Interviewer: The target is a bacterial DUF167 domain-containing protein: MLTIKVKVLTNTKEESIEQLSSGEYKIKTRSKPISGDANCSVIRIISKHFKVKERDISIKIGQRSNSKIVQIEDGIEK

The starting nanobody, numbered sequentially along its chain: DVQLQASGGGSVQAGGSLRLSCVASQNPSSMALIGWYRQVPGSQRERVALIIGDQASQAGSVEGRFTISRDNAKNSIYLQMNNLKPEDSAVYYCRAVKGKVYWGQGTQVTVSS

The predicted pose of the binder on its target:
Amino acid sequence: MLTIKVKVLTNTKEESIEQLSSGEYKIKTRSKPISGDANCSVIRIISKHFKVKERDISIKIGQRSNSKIVQIEDGIEK
Amino acid sequence: DVQLQASGGGSVQAGGSLRLSCVASQNPSSMALIGWYRQVPGSQRERVALIIGDQASQAGSVEGRFTISRDNAKNSIYLQMNNLKPEDSAVYYCRAVKGKVYWGQGTQVTVSS
Repeated sequence: MLTIKVKVLTNTKEESIEQLSSGEYKIKTRSKPISGDANCSVIRIISKHFKVKERDISIKIGQRSNSKIVQIEDGIEK
Repeated sequence: DVQLQASGGGSVQAGGSLRLSCVASQNPSSMALIGWYRQVPGSQRERVALIIGDQASQAGSVEGRFTISRDNAKNSIYLQMNNLKPEDSAVYYCRAVKGKVYWGQGTQVTVSS
């Protein structure tokens, strides 16, 4: 089980993920702040970046915050 | 493109150790994610260990027995497997992500009781 720190910027024009330091990332999302859509977008962006399934990604801390602790769990790859 | 060459598999008795190696055609530090996966015939590939940045993690089923590591100077990724059990028998694959997913060809590990 592995965790990463994510700083989220919402309502952006473009979506992106940028590594800030070892284990810390900045995510830009078009989604509105403090919504289920923002958390889903964060999971999708992480999934595409690391090429892991969305079901293996969970937000452990900061569901309603721009600072999140995200867990990547053990999963089955096809 | 990234090429990955896995090696170090073999046959070992239960309780034994093996060290798998995966040589990459590029520096592993340039990859978003590096991992070891394993597959038993008839099953899906199972993630065994990951490295993201400077963090490493092993699956709960192998926690305390397997350790993933890397040596960036040798373009190599390792899986140290200790206290092997028959249920660890599988084909082991290294995997890297750099824009795309890249897989090694696999190396067979067989643990006999």

Designer: Every structure and binding outcome here is computed, not measured.

Interviewer: Would ordering glutamate in place of Gln58 give me a better binder?

Designer: No, a roughly equivalent one is predicted. This CDR2 glutamine only grazes the target's Met1 and Asp74, and glutamate grazes just Met1, so the added charge probably has little to act on.

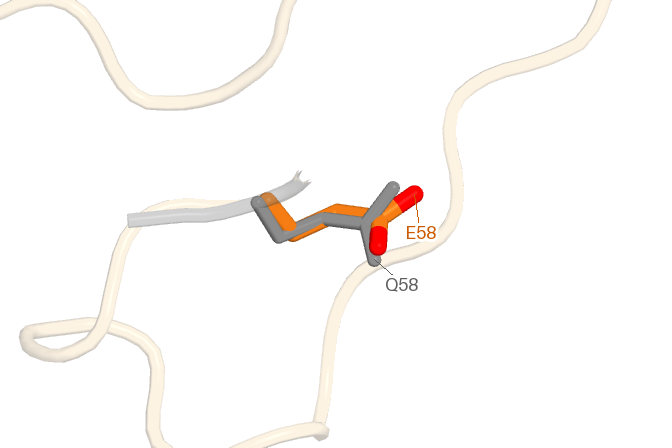
Glutamate in place of Gln58, with the old side chain gray and the new orange; target residues, blue in close-ups, are too distant to appear here. Only one of the repeated predictions is pictured each time, with dashes for its possible hydrogen bonds; the description keeps to bonds found in a majority of the models.

Interviewer: Does asparagine in place of Ser57, also in CDR2, bind better or worse than the incumbent?

Designer: Neither, it's predicted to be about the same. Asparagine still rests against the target's Met1 and Leu2 but loses serine's hydrogen bond to the Met1 backbone, which seems dispensable.

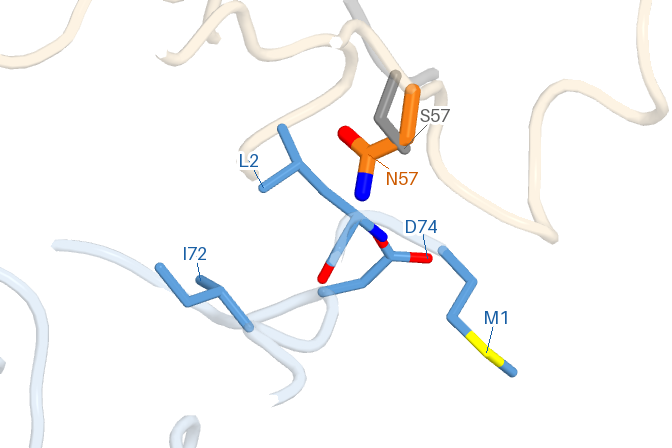
Asparagine in place of Ser57, with target Met1, Leu2, Ile72 and Asp74.

Interviewer: With tryptophan in place of Arg95, in CDR3, how does the binder compare?

Designer: Its predicted binding is far worse. Arginine hydrogen-bonds to the backbone of the target's Lys51 and forms a salt bridge with Glu77. The mutant can't be placed reliably on the target, plausibly because a rigid, neutral ring cannot replace that long, charged side chain.

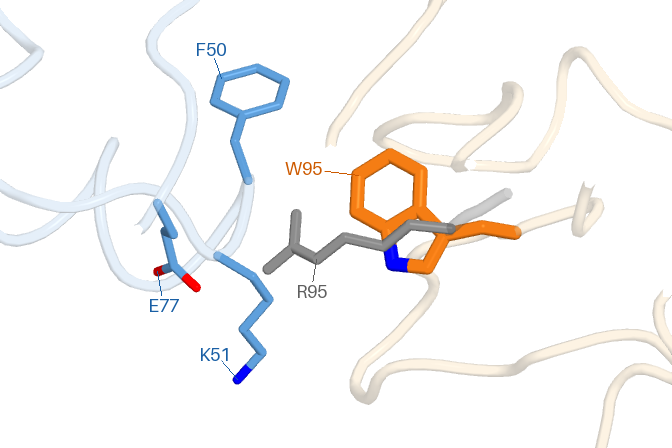
Tryptophan in place of Arg95, with target Phe50, Lys51 and Glu77.

Interviewer: Is tryptophan in place of Ser57 predicted to bind more strongly?

Designer: No, it appears to bind more weakly. It keeps serine's contacts and also reaches the target's Asp74. But binder Ala32 leaves target Phe50, Gln55 leaves Leu2, and Asp54 loses a hydrogen bond to Ser22, suggesting that the bulk displaces the surrounding interface.

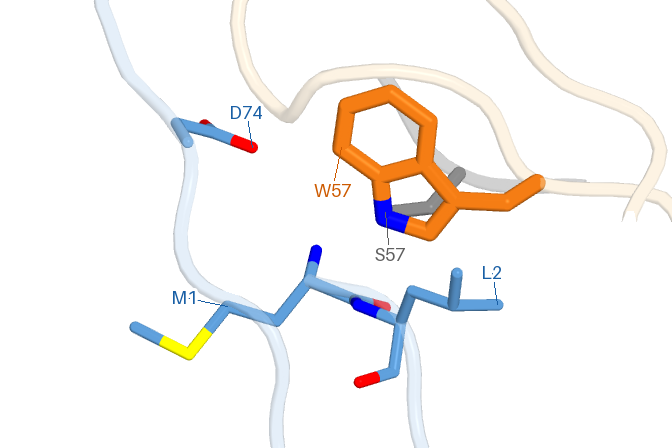
Tryptophan in place of Ser57, with target Met1, Leu2 and Asp74.

Interviewer: Would leucine in place of Val97 give me a better binder?

Designer: No, a far worse one is predicted. This CDR3 valine sits against the target's Phe50 and Lys51, while the leucine mutant finds no dependable binding position. Both residues are hydrophobic, so I suspect a tight fit that suits valine's shorter shape.

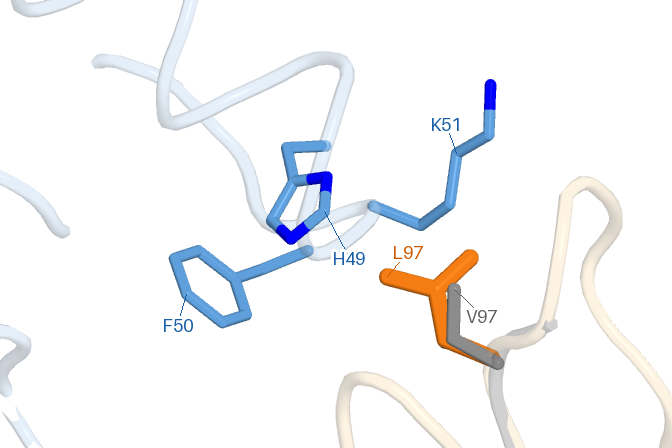
Leucine in place of Val97, overlaid on the incumbent's pose, with target His49, Phe50 and Lys51.

Interviewer: I'm weighing arginine in place of Gln55, in CDR2. Better or worse?

Designer: Far better in the prediction, and it becomes the incumbent. Arginine keeps glutamine's contact with the target's Leu2 and its hydrogen bond to the Thr3 backbone, and extends to Gly23. Binder Trp103 also meets target Glu77. The extra reach may be what helps, despite the like charge of target Lys5 nearby.

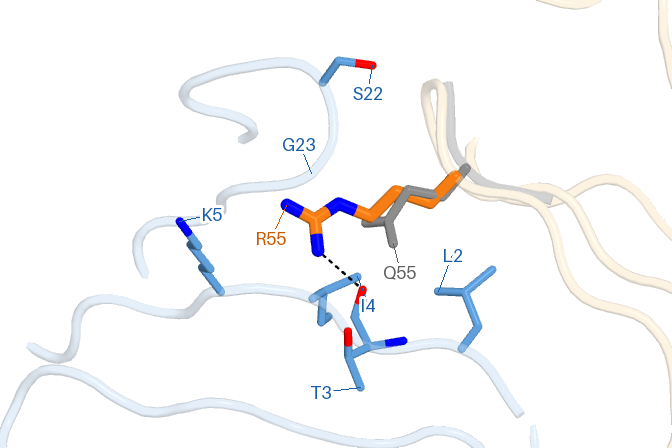
Arginine in place of Gln55, with target Leu2, Thr3, Ile4, Lys5, Ser22 and Gly23.

Interviewer: How does histidine in place of Arg95 compare with this incumbent?

Designer: It is predicted to bind far worse. Histidine, shorter and mostly neutral, keeps no lasting hold on the target, giving up Lys51 and Glu77. Binder Ser57 gains a hydrogen bond to target Asp74, but framework Tyr37 and Arg45 lose Glu77, and Gln44 loses Ile76.

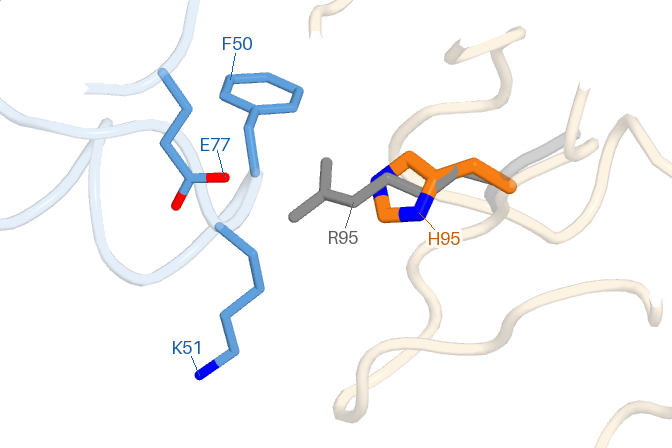
Histidine in place of Arg95, with target Phe50, Lys51 and Glu77.

Interviewer: Is glycine in place of Ser57 expected to bind more strongly?

Designer: Yes, it appears to, so it joins Arg55 in the incumbent. Glycine only brushes the target's Met1 and Leu2, where serine sat snugly, and binder Arg55 leaves Leu2. However, binder Arg47 and Leu50 now reach Met1, and Leu50 also meets Ile72. Removing the side chain may let these neighbours settle closer.

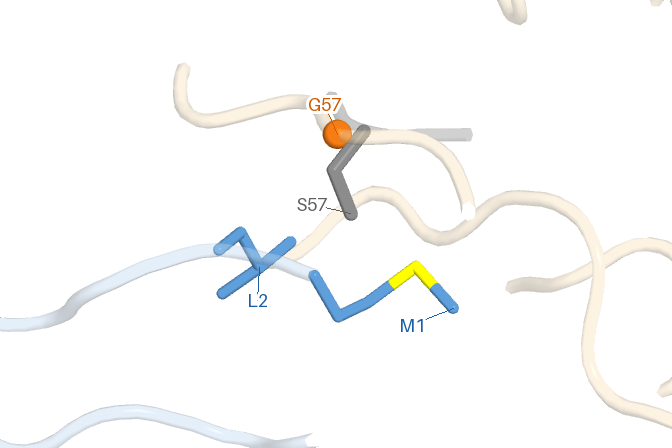
Glycine in place of Ser57, with target Met1 and Leu2.

Interviewer: Would ordering tyrosine in place of Val97 improve on that?

Designer: No, predicted binding is far worse. Valine's fit against the target's Phe50 and Lys51 gives way to no trustworthy arrangement. As with leucine, a larger side chain seems to lack room.

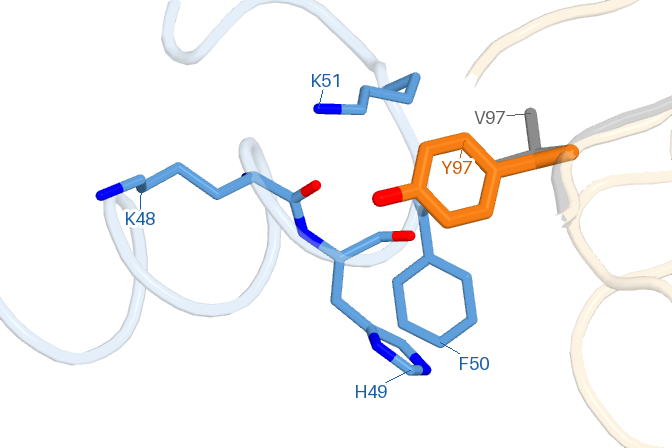
Tyrosine in place of Val97, overlaid on the incumbent's pose, with target Lys48, His49, Phe50 and Lys51.

Interviewer: Does methionine in place of Gln58 bind better or worse?

Designer: Neither, it's modelled as about the same. Like glutamine, it merely skims the target's Met1 and Asp74. Binder Arg47 gains packing with target Asp56, while Leu50 loses Ile72. Position 58 seems too peripheral for its chemistry to matter much.

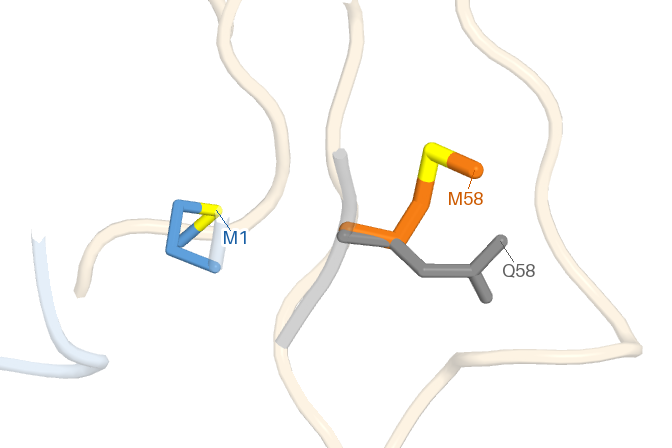
Methionine in place of Gln58, with target Met1.

Interviewer: With aspartate in place of Ala59, in CDR2, where does binding stand?

Designer: Far below the incumbent's, by prediction. Alanine lightly touches the target's Met1 and Asp74; aspartate holds neither, perhaps because Asp74 repels it. New contacts form at binder Arg47 and Gln58, but Arg47 loses target Met1 and its backbone hydrogen bond with Gly75, and Tyr37 loses Glu77.

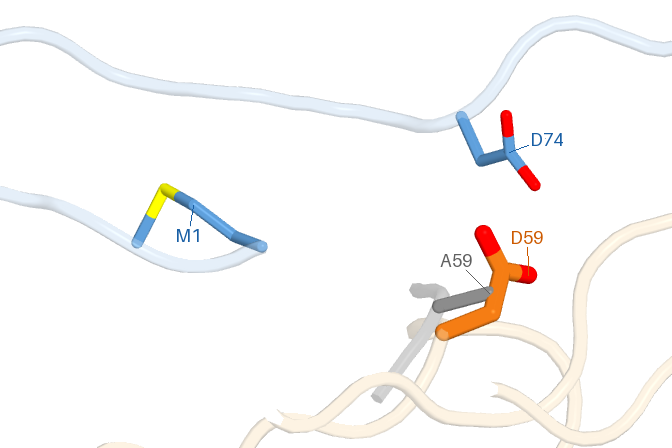
Aspartate in place of Ala59, with target Met1 and Asp74.

Interviewer: Is tyrosine in place of Arg95 predicted to bind more strongly?

Designer: No, it appears far weaker. Arginine here bonds to the target's Lys51 backbone and lies against Glu77, whereas tyrosine makes no persistent contact. Binder Arg47 and Leu50 also lose target Met1, despite new contacts at Arg55 and Gln58. Like tryptophan and histidine, this ring probably lacks arginine's flexible reach and charge.

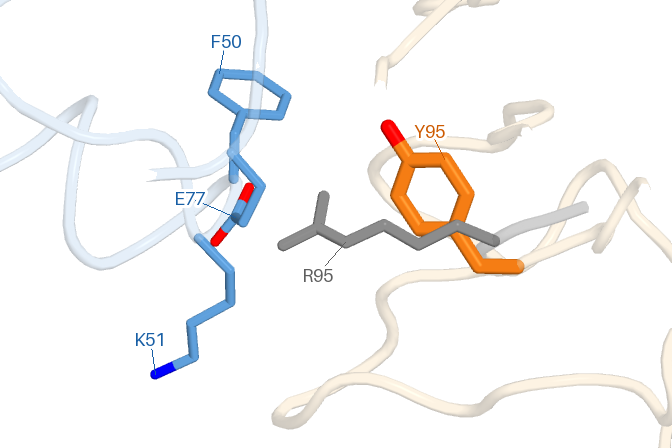
Tyrosine in place of Arg95, with target Phe50, Lys51 and Glu77.

Interviewer: Would isoleucine in place of Leu33, in CDR1, give me a better binder?

Designer: No, an equivalent one is expected. Both lean on the target's Phe50, and their matching size and hydrophobicity presumably suit its ring equally.

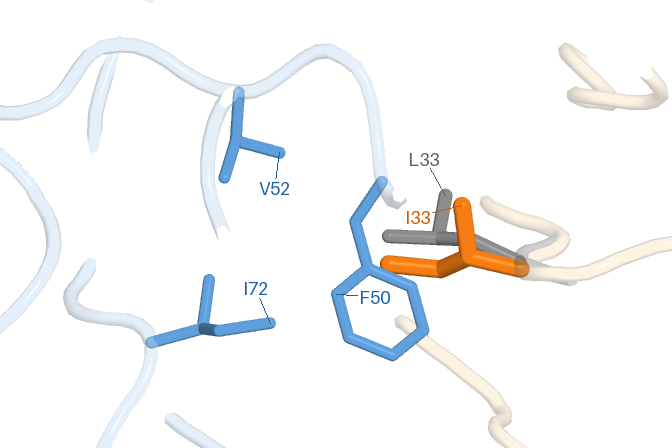
Isoleucine in place of Leu33, with target Phe50, Val52 and Ile72.

Interviewer: And is lysine in place of Leu33 better or worse than the incumbent?

Designer: Far worse; predicted binding drops, and no credible docking emerges. Replacing leucine against the target's Phe50 probably forces a charge into a nonpolar spot, at the cost of its surrounding water.

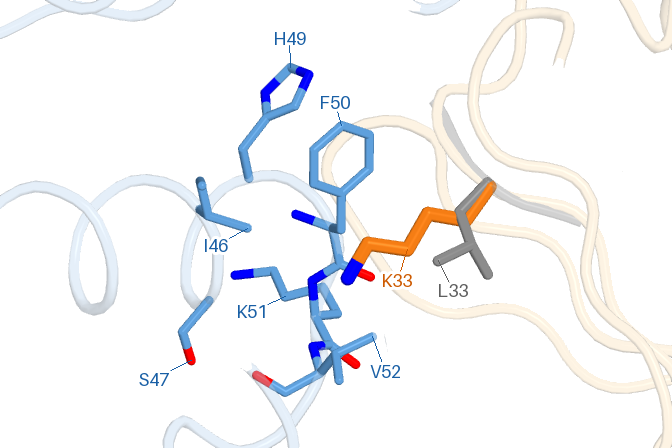
Lysine in place of Leu33, overlaid on the incumbent's pose, with target Phe50, Val52 and neighbouring residues.

Interviewer: How does alanine in place of Gly53, in CDR2, compare?

Designer: It binds comparably in the prediction. Glycine scarcely meets the target's Ser22 and Gly23, while alanine nestles against Ser22. Binder Arg55, though, loses its contact with target Ile4 and a hydrogen bond to the Gly23 backbone, so gain and loss may cancel.

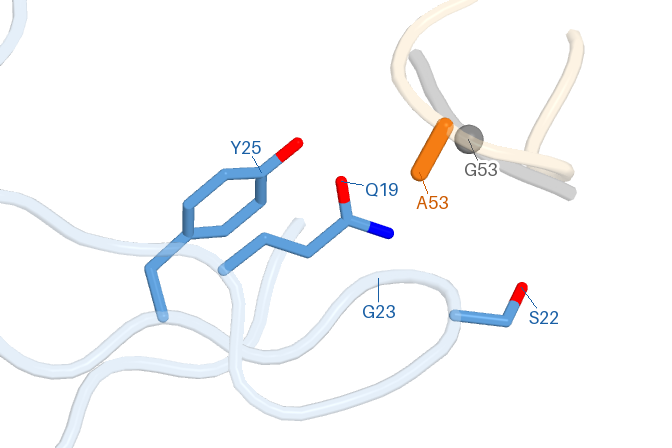
Alanine in place of Gly53, with target Gln19, Ser22, Gly23 and Tyr25.

Interviewer: Is tyrosine in place of Gly57 expected to bind more strongly?

Designer: No, it appears far weaker. Glycine just grazes the target's Met1 and Leu2, and with tyrosine the complex has no reliable arrangement. As with tryptophan here, a large ring probably obstructs the close approach.

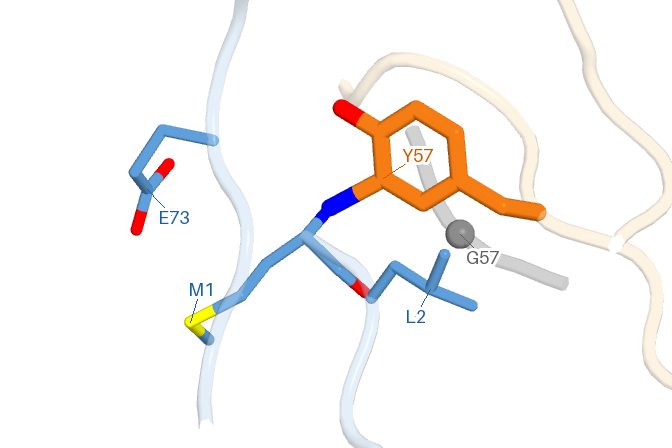
Tyrosine in place of Gly57, with target Met1, Leu2 and Glu73.

Interviewer: Would ordering threonine in place of Leu33 give me a better binder?

Designer: No, a far worse one is predicted. Threonine trades leucine's packing against the target's Phe50 for a hydrogen bond to its backbone. Binder Gln58 and Ala59 gain contacts, but Arg47 and Leu50 lose target Met1. Given isoleucine and lysine, this spot seems to need a sizeable nonpolar side chain.

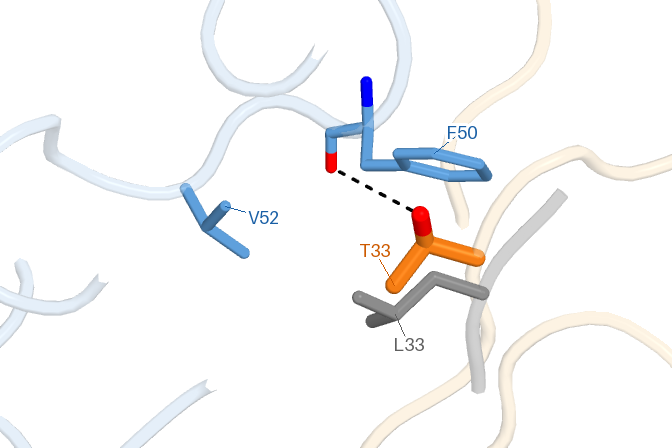
Threonine in place of Leu33, with target Phe50 and Val52.

Interviewer: Which design is best overall?

Designer: The one with arginine in place of Gln55 and glycine in place of Ser57. It is predicted to bind far better than the start, with a confidently modelled interface: DVQLQASGGGSVQAGGSLRLSCVASQNPSSMALIGWYRQVPGSQRERVALIIGDRAGQAGSVEGRFTISRDNAKNSIYLQMNNLKPEDSAVYYCRAVKGKVYWGQGTQVTVSS

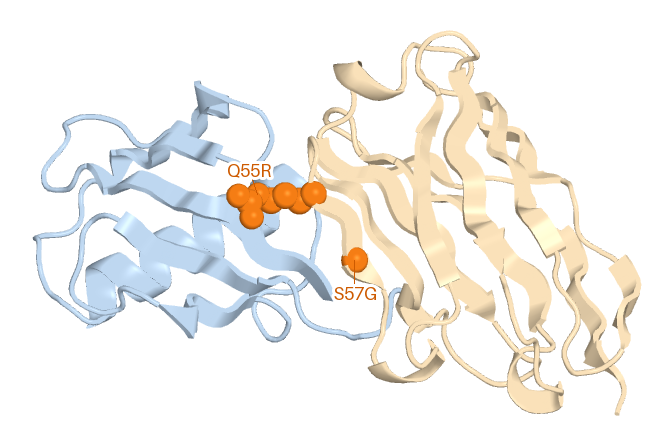
The final complex, target pale blue and binder pale orange, with the changes at positions 55 and 57 as orange spheres.

Interviewer: What does this target want from a binder?

Designer: The predictions favor close nonpolar cover of the target's Phe50, with leucine or isoleucine at binder position 33 and compact valine at 97. They favor arginine at 95, between the target's Lys51 backbone and Glu77, and at 55, bonding to the Thr3 and Gly23 backbones. Glycine is preferred at 57, apparently making room around target Met1.

Other binder residues carry the interface but remain untested. Leu50 and Ile52 cover a hydrophobic patch including target Leu2, Asp54 bonds to target Ser22, and framework Arg47 forms salt bridges with target Asp56 and Glu77. Its neighbours Tyr37, Gln44 and Arg45 also hold the target's tail.

Position 58 tolerates glutamate or methionine, and 53 tolerates alanine, without predicted gain. The predictions argue against aromatic rings at 57 or 95, larger residues at 97, polar or charged ones at 33, and aspartate at 59, beside the target's Asp74.